Q: What is the target here, and what is the starting binder?

A: The target is a YlmC/YmxH family sporulation protein from the bacterium Alkalibaculum, possibly one domain of it. The binder is a nanobody, numbered here sequentially along its chain.

Target sequence: MRFGELRDREIINIETGEKLGTFGNCELDIDISTGQIISIIVIEGAGSFFSFLGKQEESKTVIPWENIKKIGKDTIMVCI
Starting nanobody sequence: EVQLVESGGGLVQAGGSLRLSCVASGIISDNNPLAWYRQPPGNERDWVATIYREDDVDADSVKGRFTVSRDNAKNTLYLQMNSLEPEDTATYYCWDKNRDIWGQGTLVTVSS

Folding the sequences together gives this model.
């Protein structure tokens, strides 16, 4: 599996049904010394016109890698 | 308003199988996460499985034994339960997460 293949997968919280964003719009927190992925960082409001003007704060949702229950065909299913 | 009705529960011996159905009075959509929960006697509801689009996931406690599926033509969510164990005894509920509605539940009793 290559990361580019995950770009369009939608991240969903399985316990609330909340749609958290698309993997291609997220950042990864990586431990460079081991190469391990620590977490997925979902950023809401980043790059918006209102965020550019300072009218809307960016918010970050940090999803620890161990909270991923399944990487599916269409989704990344997490428990947070 | 959508309503959910579970069926298919009953008494089964350990190692047996059951298939639960959850019929919705409205249209089930691929963009609408659907889930099964269960409530063992005297305990809180526990998540069992979720289906969304082409993907599904089940809880570790039932992993590999239960399969969730959906038939959109029948507005029906299914839970295929195999290799049943006495600890699977519970009332099983389906849940439409977007509408935040629950069915009435169907009782599954697994005897040893």
């Amino acid at each position: 599996m290559r990361f580019g293949e995950l770009r369009d997968r939608e991240i969903i919280n399985i316990e609330t049904g909340e749609k958290l964003g698309t993997f291609g719009n997220c950042e990864l927190d990586i431990d460079i010394s081991t190469g391990q992925i620590i977490s997925i960082i979902v950023i809401e409001g980043a790059g918006s016109f209102f965020s550019f003007l300072g009218k809307q704060e960016e918010s970050k949702t940090v999803i620890p890698w161990e909270n991923i229950k399944k990487i599916g065909k269409d989704t990344i299913m997490v428990c947070i | 308003e959508v309503q959910l009705v579970e069926s298919g529960g009953g008494l089964v011996q350990a190692g047996g199988s059951l298939r639960l159905s959850c019929v919705a009075s409205g249209i089930i959509s691929d963009n609408n996460p659907l889930a099964w929960y269960r409530q063992p006697p005297g305990n809180e509801r526990d998540w069992v499985a979720t289906i969304y689009r082409e993907d599904d996931v089940d809880a570790d406690s039932v992993k590999g034994r239960f399969t969730v599926s959906r038939d959109n033509a029948k507005n029906t969510l299914y839970l295929q339960m195999n290799s049943l164990e006495p600890e699977d005894t519970a009332t099983y509920y389906c849940w439409d997460k977007n509408r935040d509605i629950w069915g009435q539940g169907t009782l599954v009793t697994v005897s040893s």

Every structure and binding effect discussed here is computed; none has been measured.

Q: What does the binding site look like?

A: It combines strand residues (Glu10, Ile12, Lys69, Lys70, Thr75, Met77) with two loops, one around Ile14 to Lys19 and one at Gly72 to Asp74. Lysines and acids surround a few greasy side chains. In the starting model, the nanobody's CDR2 covers most of this surface, while CDR1 and CDR3 reach the Ile14 to Lys19 side.

Q: Start with two CDR2 positions changed together, Tyr52 and Asp55. Is the Y52E + D55L mutant predicted to bind the target worse?

A: Yes, worse, so the starting design remains the parent. There, Tyr52 hydrogen-bonds to target Glu10 and lies against Ile12, Lys19 and Thr75. The Asp55 side chain hydrogen-bonds to Thr75 and to the backbone of Lys73, Asp74 and Thr75. The mutant has no reliable modelled placement, so its contacts cannot explain the loss. Placing Glu52 near Glu10 probably invites repulsion, but the two mutations aren't separated.

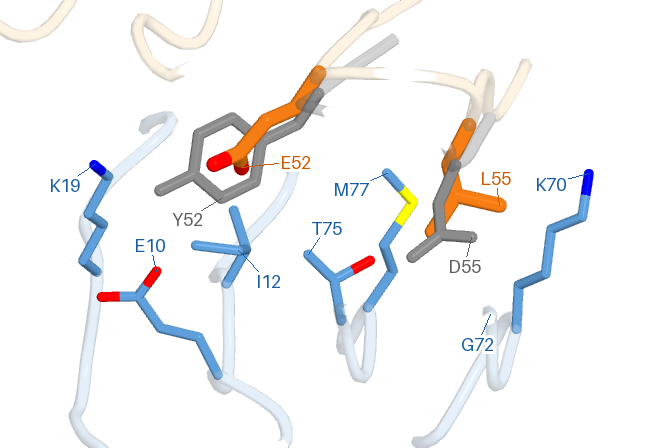
Y52E + D55L, with the old side chains in gray, the new ones in orange and target residues including Glu10, Lys19, Thr75 and Met77 in blue. Only one of the repeated predictions is pictured each time, with dashes for its possible hydrogen bonds; the discussion ignores those that don't recur across predictions.

Q: Next door is Glu54, also in CDR2. Does E54Q bring about stronger predicted binding than the parent's?

A: Yes, stronger binding is predicted, and E54Q is carried forward. Glu54 touches the target only through a backbone hydrogen bond to Asp74. Gln54 keeps that bond, and its side chain adds a hydrogen bond to Asp74 and packs against it. The likely reason is charge: a neutral amide suits an acidic neighbour better than a second acid does.

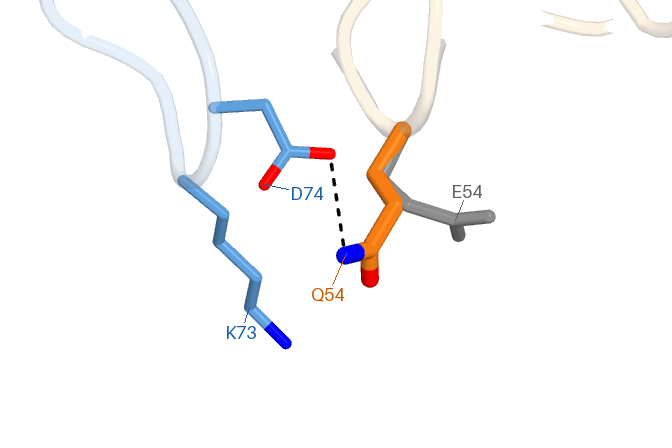
E54Q beside target residues Lys73 and Asp74.

Q: Back to Tyr52. Is the Y52F mutant a stronger or weaker predicted binder than the parent?

A: Weaker, and the parent stays. Phe keeps the aromatic ring but lacks the hydroxyl, so it cannot make Tyr52's side-chain hydrogen bond to Glu10. That loss is a reasonable inference for the drop, though the model gives no dependable position for Phe52 to confirm it.

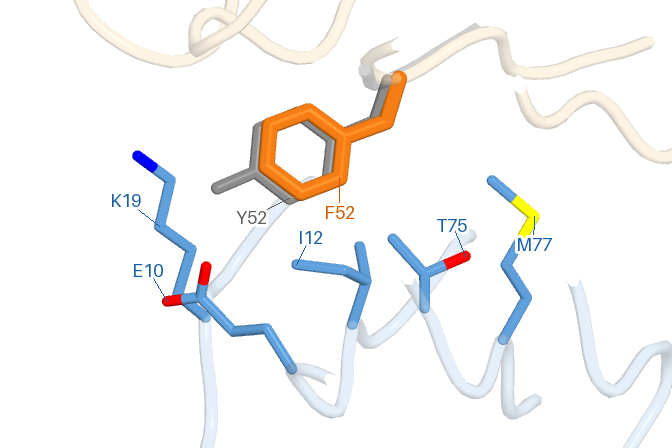
Y52F, with target residues Glu10, Ile12, Lys19, Thr75 and Met77.

Q: Asp56 sits further along CDR2. Is the D56G mutant expected to bind the target worse?

A: Yes, worse, and the mutation is dropped. In the parent, the backbone of Asp56 hydrogen-bonds to target Lys70. Gly has a backbone too, so that bond is not ruled out, but the mutant's modelled pose is too uncertain to show whether it survives. Losing a negative charge near Lys70 may contribute.

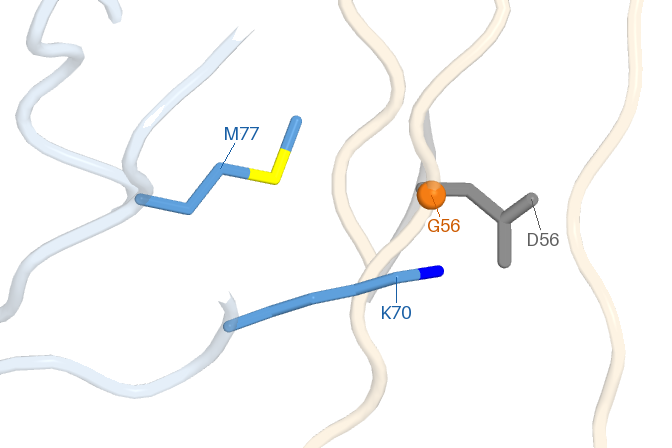
D56G near target residues Lys70 and Met77.

Q: Now a pair across two loops, Pro33 in CDR1 and Asp55 in CDR2. Does P33S + D55G bring about stronger predicted binding?

A: No, predicted binding weakens greatly, and the parent is unchanged. Pro33 packs on Ile12, Gly17 and Lys19, and Ser offers less greasy surface. Gly55 has no side chain to replace Asp55's hydrogen bonds. Either change could hurt, but the pair doesn't show how the damage divides, and no trustworthy mutant pose settles it.

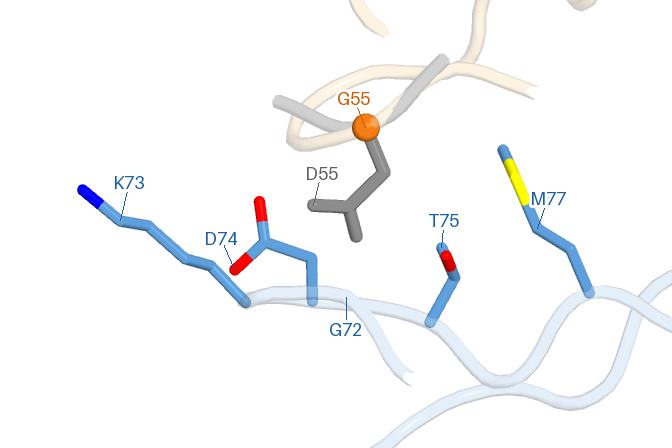
D55G from the P33S + D55G mutant, laid onto the earlier design's pose near target residues Gly72, Lys73, Asp74, Thr75 and Met77.

Q: Take Asp55 alone, then. Is the D55Q mutant a stronger or weaker predicted binder than the parent?

A: Much weaker, so Asp55 stays. Gln can hydrogen-bond, but it is longer than Asp and uncharged. The inference is that polarity alone doesn't replace a short, charged side chain here. The model finds no convincing placement for Gln55, so the lost contacts can't be listed.

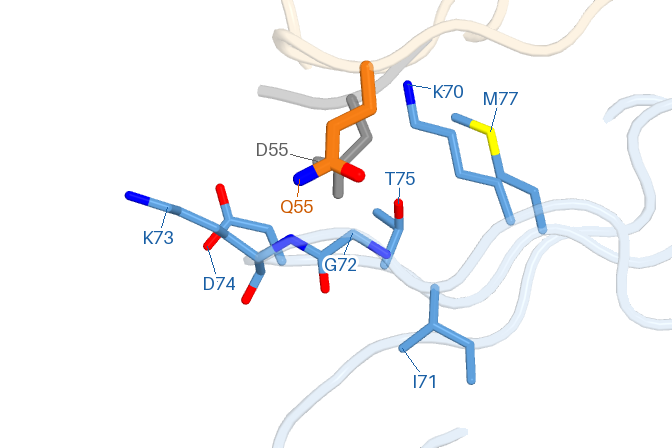
D55Q, with target residues from Lys70 to Thr75 and Met77.

Q: Val57 is at the greasy end of CDR2. Is the V57I mutant predicted to bind the target worse?

A: No, better, and V57I joins E54Q in the parent. Val57 packs on target Ile14, Lys70 and Met77; Ile57 packs on Ile14, Lys69 and Met77. The binder's framework residue Asp60 loses its salt bridge with Lys69, yet the prediction still improves. The larger greasy side chain probably suits Ile14 and Met77 better.

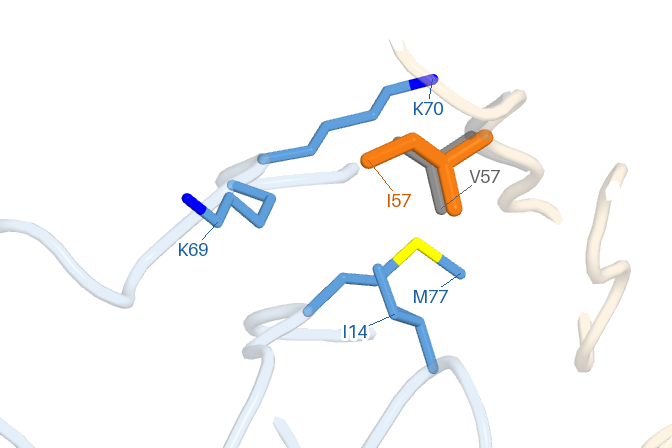
V57I against target residues Ile14, Lys69, Lys70 and Met77.

Q: What about an aromatic ring at position 55? Does D55F bring about stronger predicted binding?

A: No, it is predicted to bind far more weakly, and the parent stands. Phe cannot make the side-chain hydrogen bonds that Asp55 makes to Thr75 and the Lys73 to Thr75 backbone. Packing on Gly72 and Met77 evidently doesn't make a bulky greasy group welcome, although no firm pose shows where the ring goes.

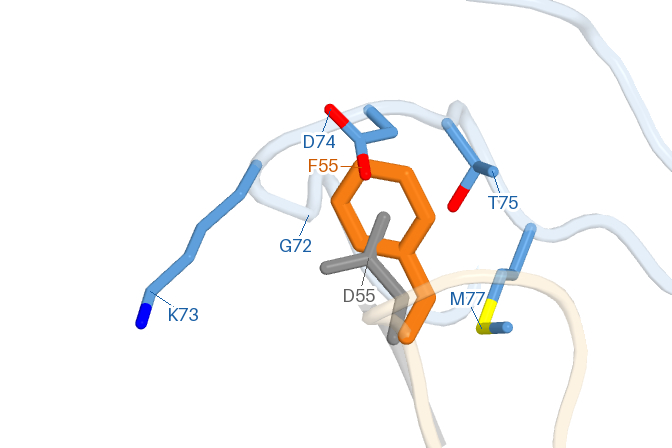
D55F, laid onto the earlier design's pose beside target residues Gly72, Lys73, Asp74, Thr75 and Met77.

Q: Suppose the charge at 55 is kept and Ile57 changes as well. Is the D55E + I57L mutant a stronger or weaker predicted binder than the parent?

A: Much weaker, and neither mutation is kept. Glu preserves the negative charge but is longer than Asp; Leu is as greasy as Ile but differently branched. Either difference could matter. With both changed and no settled model of the mutant, the blame can't be assigned.

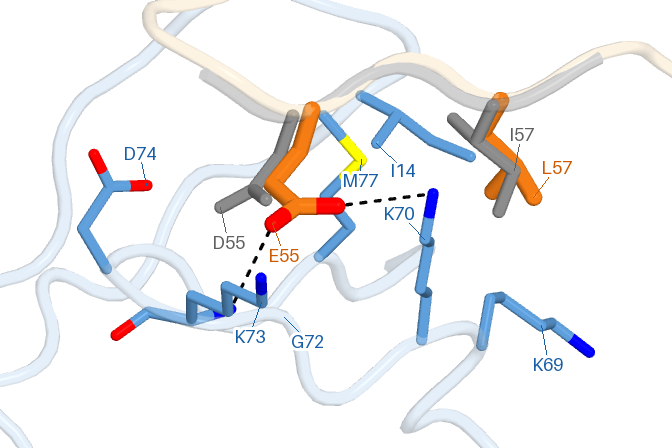
D55E + I57L, with target residues including Ile14, Lys69, Lys73, Asp74 and Met77.

Q: Over to CDR3, where Lys97 sits. Is the K97E mutant predicted to bind the target worse?

A: Yes, worse, so Lys97 remains. Both side chains pack on target Thr16 and Gly17, so the listed contacts don't explain the result. Charge might: this loop also carries Glu15 and Glu18, an unfavourable neighbourhood for another acid.

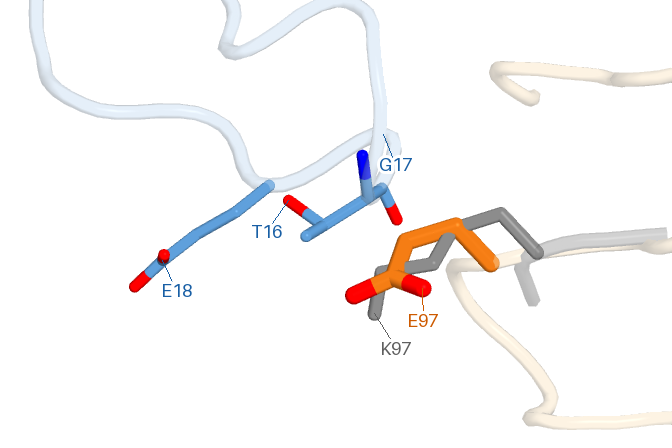
K97E near target residues Thr16, Gly17 and Glu18.

Q: Asp56 again, with a large aromatic this time. Does D56Y bring about stronger predicted binding?

A: No, predicted binding weakens, and the parent keeps Asp56. The backbone hydrogen bond to Lys70 survives, so that bond isn't the whole story. Neighbouring Gln54 gains packing on Lys73 but loses its backbone hydrogen bond to Asp74. Removing the acid near Lys70 is again a possible cause.

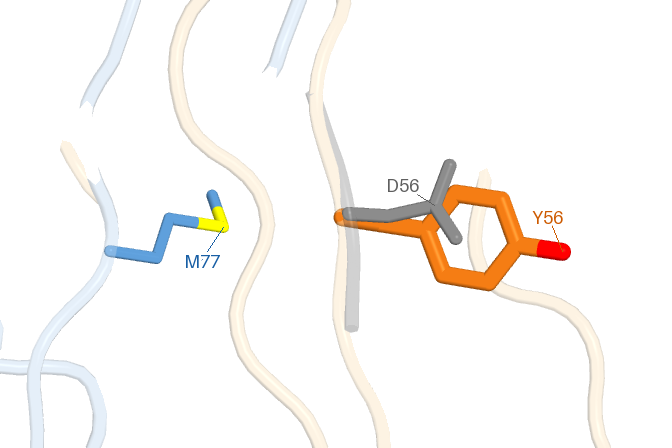
D56Y near target residue Met77.

Q: Would His work at position 55? Is the D55H mutant a stronger or weaker predicted binder than the parent?

A: Much weaker, and the mutation is rejected. His is polar, but it is bulkier than Asp and lacks its negative charge, so it is probably a poor stand-in for Asp55's hydrogen-bonding role. Its modelled placement is too unsure to say more.

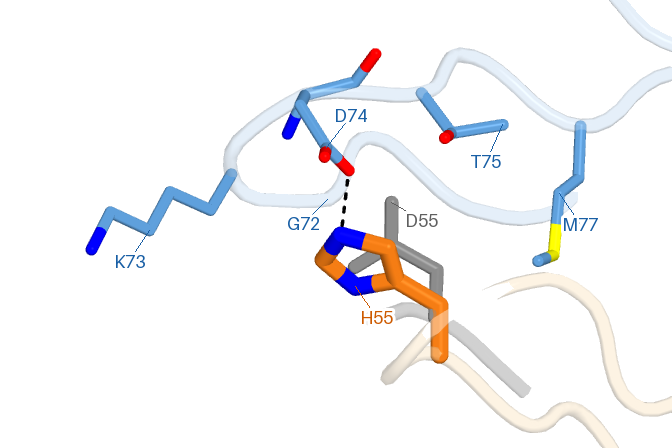
D55H beside target residues Gly72, Lys73, Asp74, Thr75 and Met77.

Q: At Tyr52, what if the ring goes altogether? Is the Y52I mutant predicted to bind the target worse?

A: Yes, far worse, and Tyr52 stays. Ile52 keeps only the packing on Ile12, losing the hydrogen bond to Glu10 and the contacts with Lys19 and Thr75. CDR1 suffers too: Asn31 loses its backbone hydrogen bond to Lys19, and Pro33 no longer packs on Ile12 or Lys19. A new salt bridge from Asp56 to Lys70 doesn't compensate. Ile probably fails because it has neither ring nor hydroxyl.

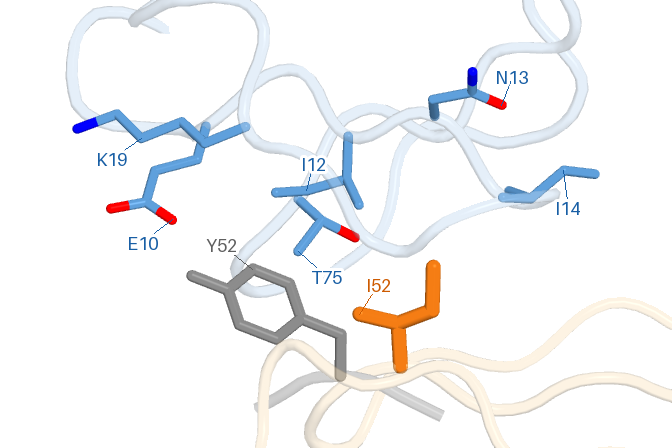
Y52I, with target residues including Glu10, Ile12, Lys19 and Thr75.

Q: And a greasy residue at 56? Does D56L bring about stronger predicted binding?

A: No, it weakens the predicted binding, and the parent is retained. Leu56 keeps the backbone hydrogen bond to Lys70, and Lys97 even gains packing on target Glu18. The contacts therefore don't account for the loss, though the missing negative charge near Lys70 remains a plausible factor.

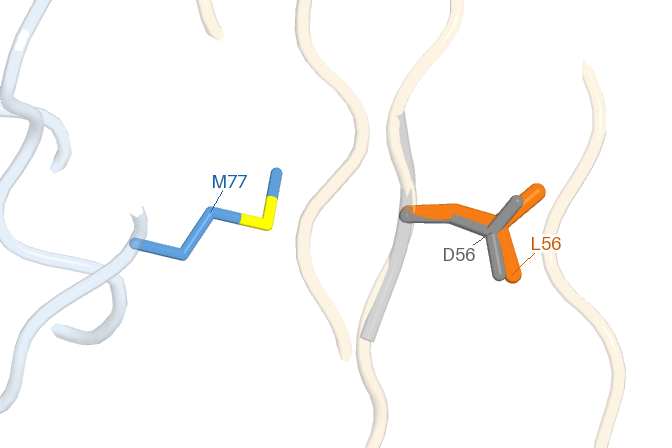
D56L near target residue Met77.

Q: Next, CDR2 and CDR3 change together. Is the R53K + K97M mutant a stronger or weaker predicted binder than the parent?

A: Stronger, and both mutations enter the parent. Lys53 retains Arg53's salt bridge with Glu10 and packing on Asp74. Met97 still packs on Thr16 and Gly17 and adds Glu15. Elsewhere, Thr50 now packs on Ile14, and Asn98's side chain hydrogen-bonds to Lys19 and the Gly17 backbone. The wider contact at Met97 may help, but the pair leaves each mutation's share unknown.

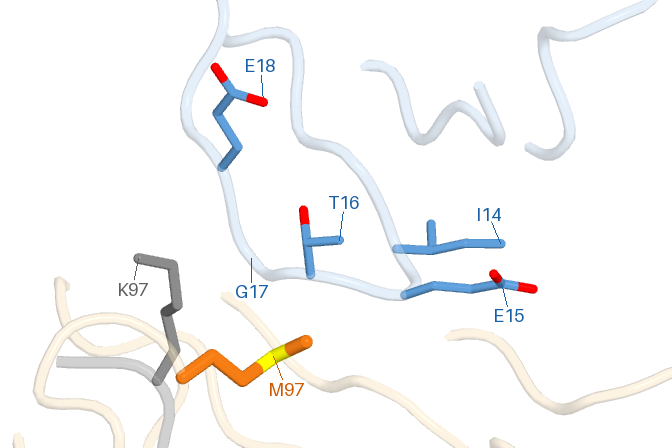
K97M from the R53K + K97M mutant, near target residues Ile14, Glu15, Thr16, Gly17 and Glu18.

Q: Lys53 and Asp56 now change together. Is the K53G + D56P mutant predicted to bind the target worse?

A: Yes, far worse, so both residues stay. The model moves the binder to a different pose, in which neither new residue holds a lasting target contact. Gly cannot supply Lys53's salt bridge to Glu10, and Pro lacks the backbone N-H of other residues and stiffens the chain. Which mutation does more harm is unresolved.

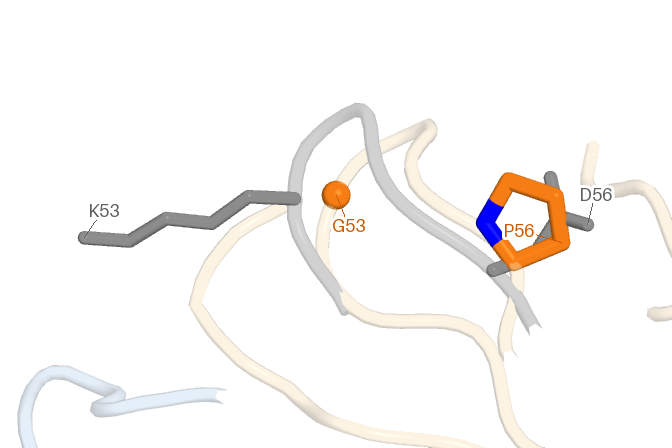
K53G + D56P, with the old binder laid onto the new pose and no target residue close enough to be drawn.

Q: Position 55 once more, with Glu as the only change. Does D55E bring about stronger predicted binding?

A: No, binding is predicted to weaken, and Asp55 stays. Glu55 keeps the side-chain hydrogen bonds to Thr75 and the Lys73 to Thr75 backbone, but loses packing on Lys73 and Thr75 while touching Lys70. Gln54 also loses its backbone hydrogen bond to Asp74. The extra length probably fits less well, even with the charge preserved.

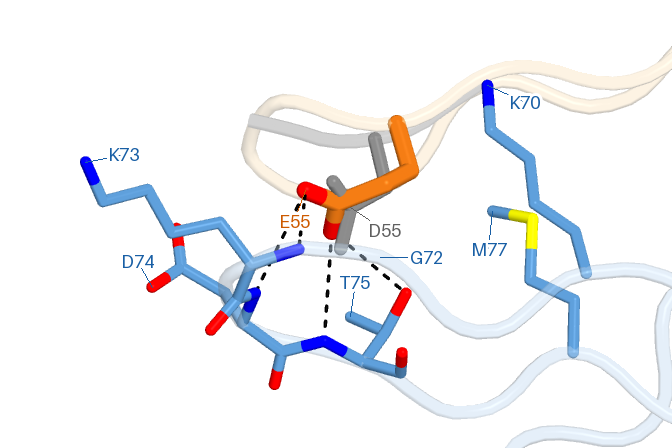
D55E, with target residues Lys70, Gly72, Lys73, Asp74, Thr75 and Met77.

Q: Finally, Asn98 in CDR3. Is the N98D mutant a stronger or weaker predicted binder than the parent?

A: Neither; it is about on par, so the parent is kept. Asp98 forms a salt bridge with Lys19 but gives up Asn98's hydrogen bonds to Lys19 and the Gly17 backbone. Gain and loss may roughly cancel.

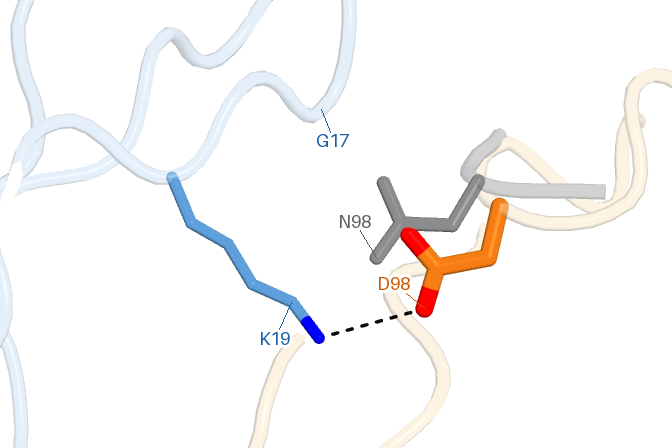
N98D near target residues Gly17 and Lys19.

Q: Which design is the overall best?

A: The one carrying R53K, E54Q, V57I and K97M. It is predicted to bind far better than the starting nanobody, though confidence in its modelled interface is only moderate.

Final nanobody sequence: EVQLVESGGGLVQAGGSLRLSCVASGIISDNNPLAWYRQPPGNERDWVATIYKQDDIDADSVKGRFTVSRDNAKNTLYLQMNSLEPEDTATYYCWDMNRDIWGQGTLVTVSS

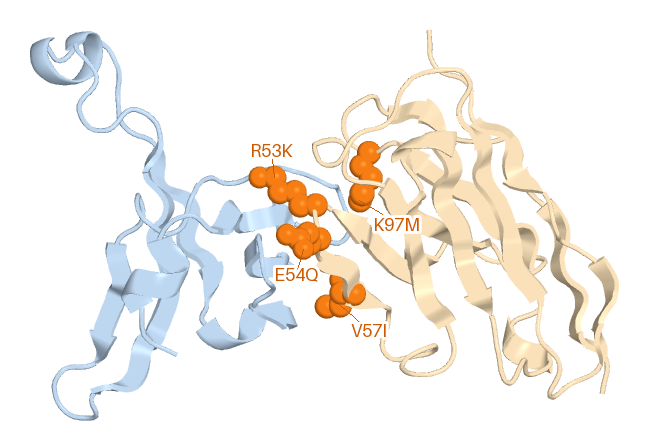
The whole final complex, with the target in pale blue, the binder in pale orange and the side chains that differ from the start as orange spheres.

Q: What, then, does this target want from a binder?

A: The predictions favor a CDR2-centred interface. Position 55 is the most demanding: keep Asp, short and negatively charged, because every substitution tried there scores worse, including Glu alone. Position 52 favors Tyr, whose ring and hydroxyl both appear useful; avoid Phe and Ile.

At 54, neutral Gln is favored over Glu beside Asp74. At 57, Ile is favored over Val against Ile14 and Met77; Leu is doubtful, having been tried only alongside D55E. Position 56 favors Asp: Gly, Tyr and Leu are all predicted to be weaker, perhaps because they lack its charge near Lys70, and Pro appears only in a failed pair.

A basic residue at 53 can pair with Glu10, though Lys's advantage over Arg isn't isolated. At 97, avoid Glu near the acidic loop; Met looks promising, but it was tested only with R53K. Position 98 tolerates Asn or Asp, and Pro33 is worth keeping for its greasy contacts, though its own contribution is untested.